# Reshaping a nanobody against methylmalonyl-CoA epimerase

The target was a bacterial methylmalonyl-CoA epimerase, an enzyme that interconverts the two epimers of methylmalonyl-CoA.

Target sequence: MVKKVDHIAIAVKDIEQATTFYKQLGLDVSAVEEVPDQKVRVAFIPIGETHIELVEPMSKDSPISAFLEKRGEGLHHICLETDQIDHTVEHLQEQGVRMIDKSPRTGSRQTRIAFVHPKANAGVLTELVEHPDDKQSH

Starting nanobody: QVQLQESGGGLVQAGGSLRLSCAASGSTLGDFILTWYRQAPGKQREWVATMLWFGSKSYASSVEGRFTLSRDNAKNTVYLQMNSLKPEDTAVYYCNLYVDLADYWGQGTQVTVSS

Structure prediction before any mutation:
Amino acid sequence: MVKKVDHIAIAVKDIEQATTFYKQLGLDVSAVEEVPDQKVRVAFIPIGETHIELVEPMSKDSPISAFLEKRGEGLHHICLETDQIDHTVEHLQEQGVRMIDKSPRTGSRQTRIAFVHPKANAGVLTELVEHPDDKQSH
Amino acid sequence: QVQLQESGGGLVQAGGSLRLSCAASGSTLGDFILTWYRQAPGKQREWVATMLWFGSKSYASSVEGRFTLSRDNAKNTVYLQMNSLKPEDTAVYYCNLYVDLADYWGQGTQVTVSS
Repeated sequence: MVKKVDHIAIAVKDIEQATTFYKQLGLDVSAVEEVPDQKVRVAFIPIGETHIELVEPMSKDSPISAFLEKRGEGLHHICLETDQIDHTVEHLQEQGVRMIDKSPRTGSRQTRIAFVHPKANAGVLTELVEHPDDKQSH
Repeated sequence: QVQLQESGGGLVQAGGSLRLSCAASGSTLGDFILTWYRQAPGKQREWVATMLWFGSKSYASSVEGRFTLSRDNAKNTVYLQMNSLKPEDTAVYYCNLYVDLADYWGQGTQVTVSS
């Protein structure tokens, strides 16, 4: 079912300021990438089989700017990897868990994703992801 | 207090278009989830479309490709553009807004699609 934490996304006002803490912990930080379609800049910090994503707005009209104004810097969402997203989503609905996505949809890089409503997890937006199966490439 | 005002419903012929609005007051839309539902007479309320604050959007398979969500942050408003309307789209459309750890509902707006 759920295999691991895929990533944790943190909304920040300034990626370079925010990366200081992680570098002080001895972690590697990726180059900053721009994602114009989402109006954000991102940096990735690999930690074992998971990573931290730092998300900074590119402009005042970015949704992340509105988030920062209302909530401040901090946790934006967590993402959990499952190897059976259809089963996971169906199971959660059978258990009465409030879902944003009642069936999986296409995410980036051929992933399949579904969001769990924050009310189900102490106010935390939770994403489920299934990565493409690489075994067929043998 | 958060208040929602839905608008844009009406009567339209099949193949036509309508744009529904859900305008919020009493909170800013910085960390919201806005969901459109619809309910036809004698049927259960069904999910139509959802927008998250960071721009992620999802649609029911019955409306995907025909309905589009958008937002205007300055007006605290989310829109549902409904194109290529069919008689089976006839329903009362409701918006739900989750913000500040609570759910808020509009009164609904009637959409009627004649054949």

The target site combined hydrophobic residues (F67, I100, F115, P118, L125) with H76, H117, acidic D101 and many basic side chains (K70, R71, R98, K102, R105, K119). Numbering is sequential along each chain and follows no antibody scheme.

No experiments stand behind these structures or binding outcomes; all are computed predictions. Each variant introduced replacements into the working design, meaning the best nanobody so far.

## G30I+V99D

G30 in the binder's CDR1 grazed target A66, F67 and K70, while V99 in CDR3 grazed K70. Judged against the working design, G30I+V99D conferred greatly diminished predicted binding and was dropped. No reliable complex emerged, so contacts could not explain the loss.

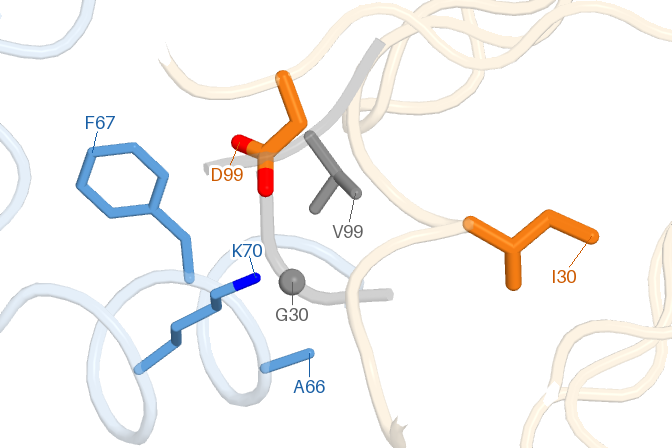
G30I+V99D laid onto the earlier pose, with old side chains gray, new ones orange, and target A66, F67 and K70 blue. Dashes in these pictures mark polar contacts in a single prediction; the text follows the consensus of the predictions, so the two can differ.

## L52F+W53P

In CDR2, L52 rested against target I100, F115 and L125, while W53 met target F67 and L125 and hydrogen-bonded to H76. With L52F+W53P, the binder was predicted to bind far less readily, and the pair was discarded. Its placement was uncertain, but proline may have both removed aromatic packing and distorted the loop.

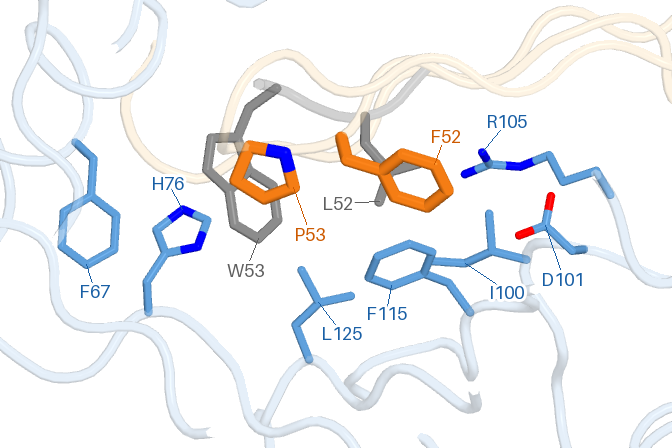
L52F+W53P beside target F67, H76, I100, F115 and L125.

## G30D+S56H

Binder G30 lay near target A66, F67 and K70, and S56 in CDR2 hydrogen-bonded to target R105. Relative to the working design, G30D+S56H made a much poorer predicted binder and was set aside. No dependable pose was found; either small residue may have been hard to enlarge.

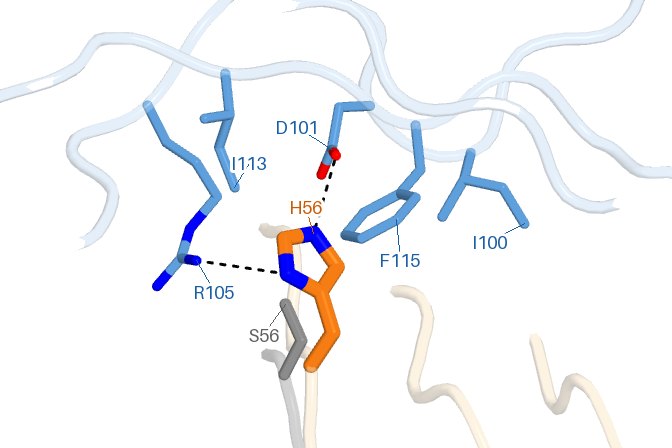
S56H near target D101, R105 and F115.

## W53M+Y98W

Binder W53 contacted target F67, H76 and L125, and Y98 in CDR3 lay against target H117, P118 and K119. In the model, W53M+Y98W looked like a worse binder than the working design and was not kept.

Binder W98 retained its partners, but M53 lost target L125 and the hydrogen bond to H76. Binder I33 also lost target H117, and L52 lost target L125, although F54 gained target I64. Flexible methionine probably filled this patch less well than a ring.

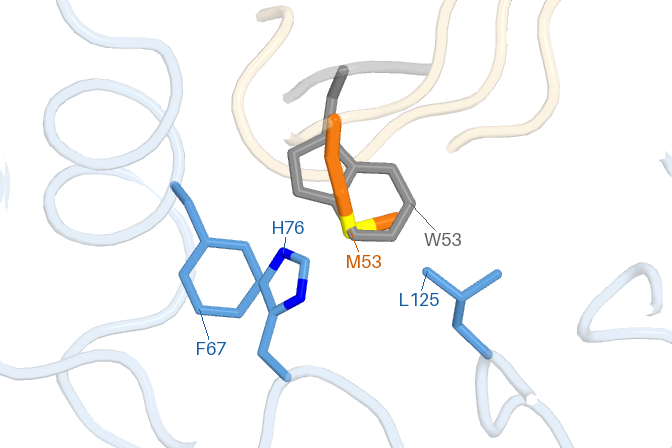
W53M among target F67, H76 and L125.

## S58N+D100G

S58 in CDR2 hydrogen-bonded to target D101 and touched R105, while D100 in CDR3 formed a salt bridge with target K70. With S58N+D100G, the modelled complex seemed far more loosely bound, and the working design stood. The new contacts were unresolved, though removing the acid facing target K70 was a plausible cost.

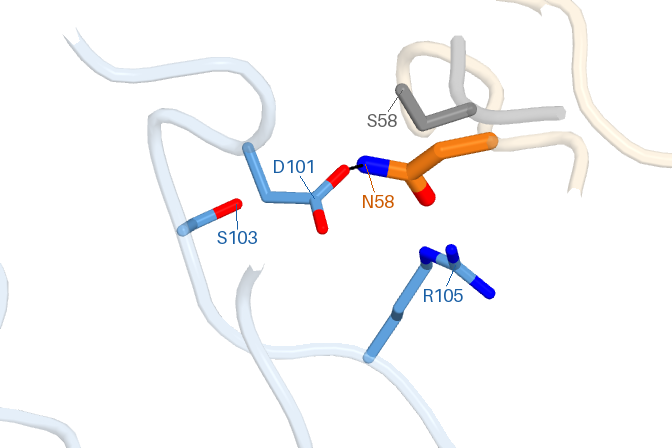
S58N near target D101, S103 and R105.

## I33V+G55D

I33 in CDR1 sat against target I100, H117 and P118, whereas G55 in CDR2 had no consistent partner. I33V+G55D was a strongly affinity-enhancing change in the predictions and became the working design.

Binder V33 kept the same partners, and D55 reached target P63. Binder F54 also gained P63, framework W47 met target K102, and binder N96 hydrogen-bonded to target R98, while binder S58 lost target R105. The smaller valine may have let the nanobody settle differently, and aspartate may have suited the basic surface, but neither was tested alone.

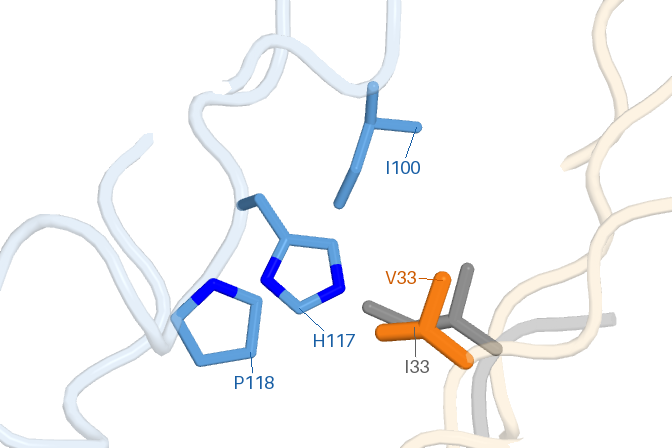
I33V beside target I100, H117 and P118.

## L52I+D100E+D103N

Binder L52 contacted target I100, F115 and L125. In CDR3, D100 paired with target K70, and D103 with target R98 and K119. Against the working design, L52I+D100E+D103N conferred sharply diminished computed binding and was rejected.

Binder I52 kept its partners, but E100 scarcely reached target K70, and N103 held only a hydrogen bond to target R98. Binder K57 also lost its backbone hydrogen bond to target R105. The missing salt bridges were the likeliest cause.

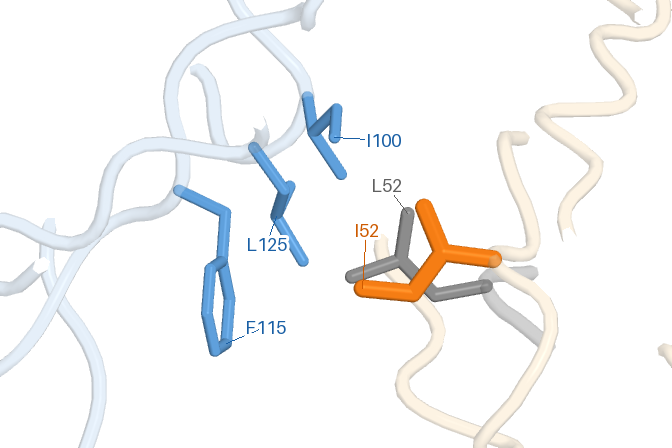
L52I among target I100, F115 and L125.

## L52I+S58T

Binder L52 still met target I100, F115 and L125, while S58 hydrogen-bonded to target D101 and the I100 backbone. Carrying L52I+S58T, the binder was expected to bind more readily, and both replacements were kept.

Binder I52 retained target I100 and F115 but lost L125, and T58 only brushed target I100 and D101. These lighter contacts did not explain the gain.

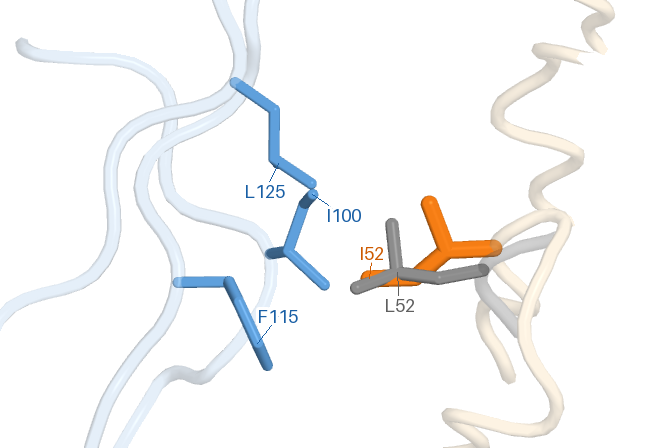
L52I with target I100, F115 and L125.

## D31F+W53F+K57T

D31 in CDR1 touched target F67 and formed salt bridges with K70 and R71. Binder W53 engaged target F67, H76 and L125, and binder K57 skimmed target R105. Relative to the working design, D31F+W53F+K57T made a better predicted binder and was carried forward.

Binder F31 lay against target F67, R71 and P118, F53 kept tryptophan's partners without its hydrogen bond, and the T57 backbone hydrogen-bonded to target R105. Binder T28 lost its backbone hydrogen bond to target K70. Together, the new packing and restored backbone bond may have outweighed the polar losses.

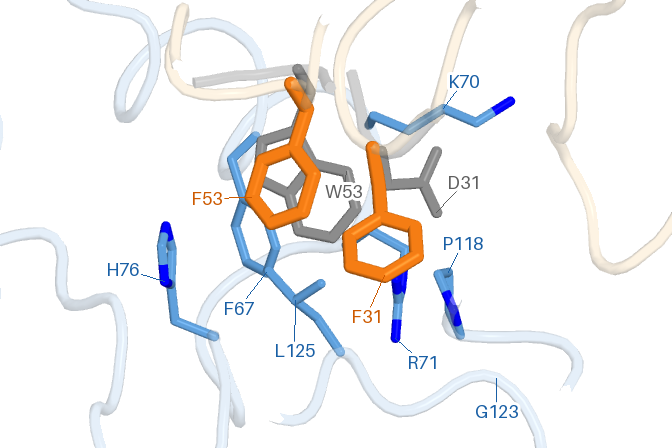
D31F+W53F near target F67, R71, H76, P118 and L125.

## F53G+F54L

Binder F53 and F54 shared target H76 and L125, with the first also touching F67 and the second F115. F53G+F54L looked like a far worse binder in the predictions and was abandoned. It could not be placed reliably, plausibly because both rings had been taken from the hydrophobic patch.

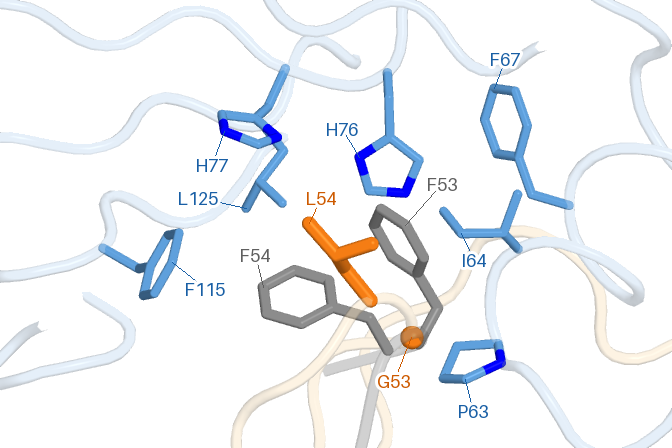
F53G+F54L beside target F67, H76, F115 and L125.

## F31Y+V33L+D55G

Binder F31 contacted target F67, R71 and P118, V33 met target I100, H117 and P118, and D55 now only grazed target P63. With F31Y+V33L+D55G, the computed complex seemed much more loosely bound, so none was retained. Without a trustworthy pose, possible crowding in CDR1 could not be separated from loss of the aspartate.

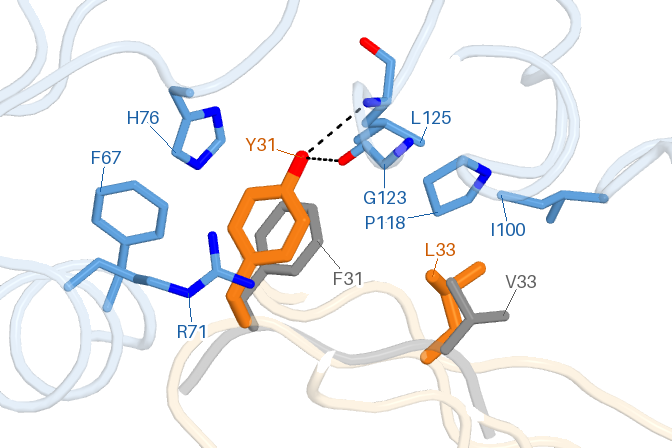
F31Y+V33L near target F67, R71, I100 and P118.

## T28E+G30D+F54L

Binder T28 and G30 lightly touched the target helix around K70, while binder F54 rested on target H76, F115 and L125. T28E+G30D+F54L was predicted to be a strongly affinity-reducing change and was dropped. Its binding geometry was uncertain. G30D and F54L had each appeared in an earlier loss, leaving both suspect.

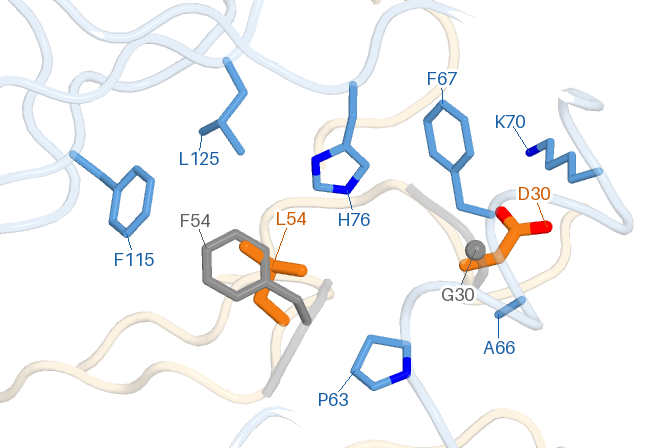
G30D+F54L with target A66, F67, K70, H76 and F115.

## F31D+D55G+S56R

Binder F31 met target F67, R71 and P118, D55 brushed target P63, and S56 hydrogen-bonded to target R105. Compared with the working design, F31D+D55G+S56R conferred diminished predicted binding and was not adopted.

Binder D31 regained salt bridges to target K70 and R71 but missed P118, and binder N96 lost its bond to target R98. Binder R56 paired with target D101 and touched F115, but lay against the like-charged R105. That repulsion and the lost ring may have outweighed the added salt bridges.

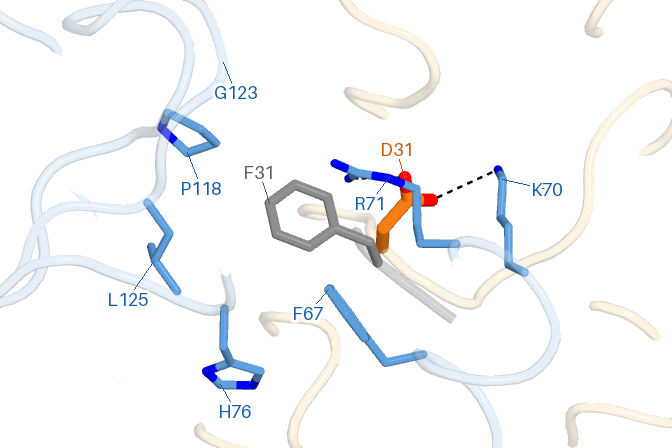
F31D near target F67, K70, R71 and P118.

## G30D+D103E

Binder G30 skirted target A66, F67 and K70, and binder D103 formed salt bridges with target R98 and K119. Bearing G30D+D103E, the binder was predicted to bind far less readily, and the working design stayed.

Binder E103 kept its bridges, and D30 pressed against target K70. Binder D100 switched from target K70 to R71, while F31 lost target P118. A side chain at position 30 may have disturbed its neighbours, although D103E could have contributed.

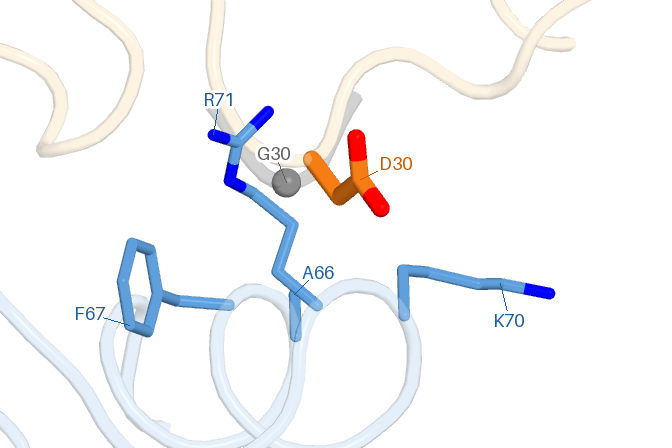
G30D beside target A66, F67, K70 and R71.

## F54S+L101P+D103I

Binder F54 contacted target H76, F115 and L125, L101 in CDR3 grazed target G123, and D103 paired with target R98 and K119. Relative to the working design, F54S+L101P+D103I made a far poorer predicted binder and was discarded. No convincing pose emerged; losing a ring, losing a charge and constraining CDR3 were all possible causes.

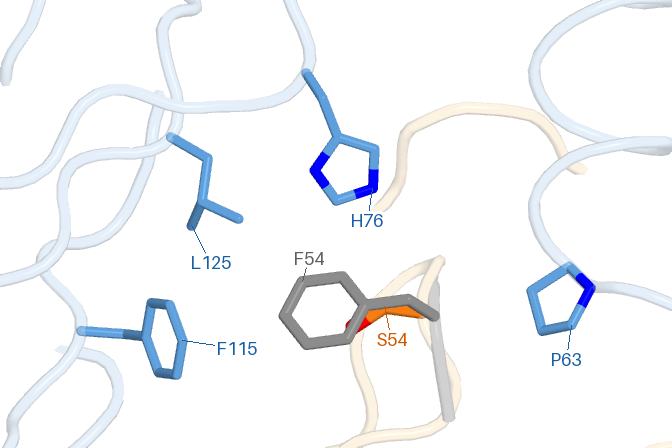
F54S laid onto the earlier pose, near target P63, H76, F115 and L125.

## I52L+F53G+T57K

Binder I52 touched target I100 and F115, F53 met target F67, H76 and L125, and the T57 backbone bonded to target R105. As modelled, I52L+F53G+T57K looked like a much worse binder and was not kept.

Binder L52 regained target L125, but G53 merely grazed target P63, K57 had no stable partner, and F31 lost target P118. Since the other replacements restored starting residues, removal of the ring was probably the main cost.

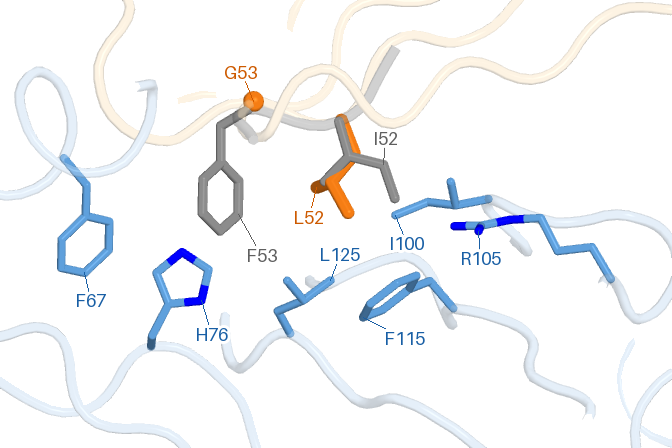
I52L+F53G among target F67, H76, I100, F115 and L125.

## The final design: D31F+I33V+L52I+W53F+G55D+K57T+S58T

The best design overall combined I33V+G55D, L52I+S58T and D31F+W53F+K57T. It was predicted to bind far better than the starting nanobody, with a confidently modelled interface.

Final sequence: QVQLQESGGGLVQAGGSLRLSCAASGSTLGFFVLTWYRQAPGKQREWVATMIFFDSTTYASSVEGRFTLSRDNAKNTVYLQMNSLKPEDTAVYYCNLYVDLADYWGQGTQVTVSS

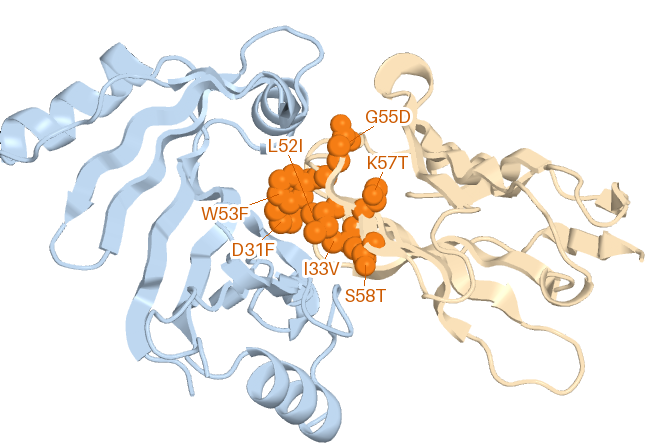
The final complex, with the target pale blue, the binder pale orange and side chains that differ from the start as orange spheres.

## What this target wants from a binder

The predictions favored an aromatic core, with binder F31, F53 and F54 covering target F67, H76, F115, P118 and L125, and binder Y98 against target H117, P118 and K119. Branched aliphatic side chains at binder positions 33 and 52 suited the surface around target I100.

Around that core, they favored binder D100 facing target K70 and binder D103 facing target R98 and K119, with aspartate also at position 55. Small polar residues at binder positions 56 to 58 supplied side-chain or backbone hydrogen bonds to target R105 and D101 in the final model.

The predictions disfavored variants that replaced binder G30, removed the rings at 53 or 54, altered the CDR3 aspartates, or enlarged position 56 beside target R105. Because replacements always came in groups, each single-position preference remains an inference.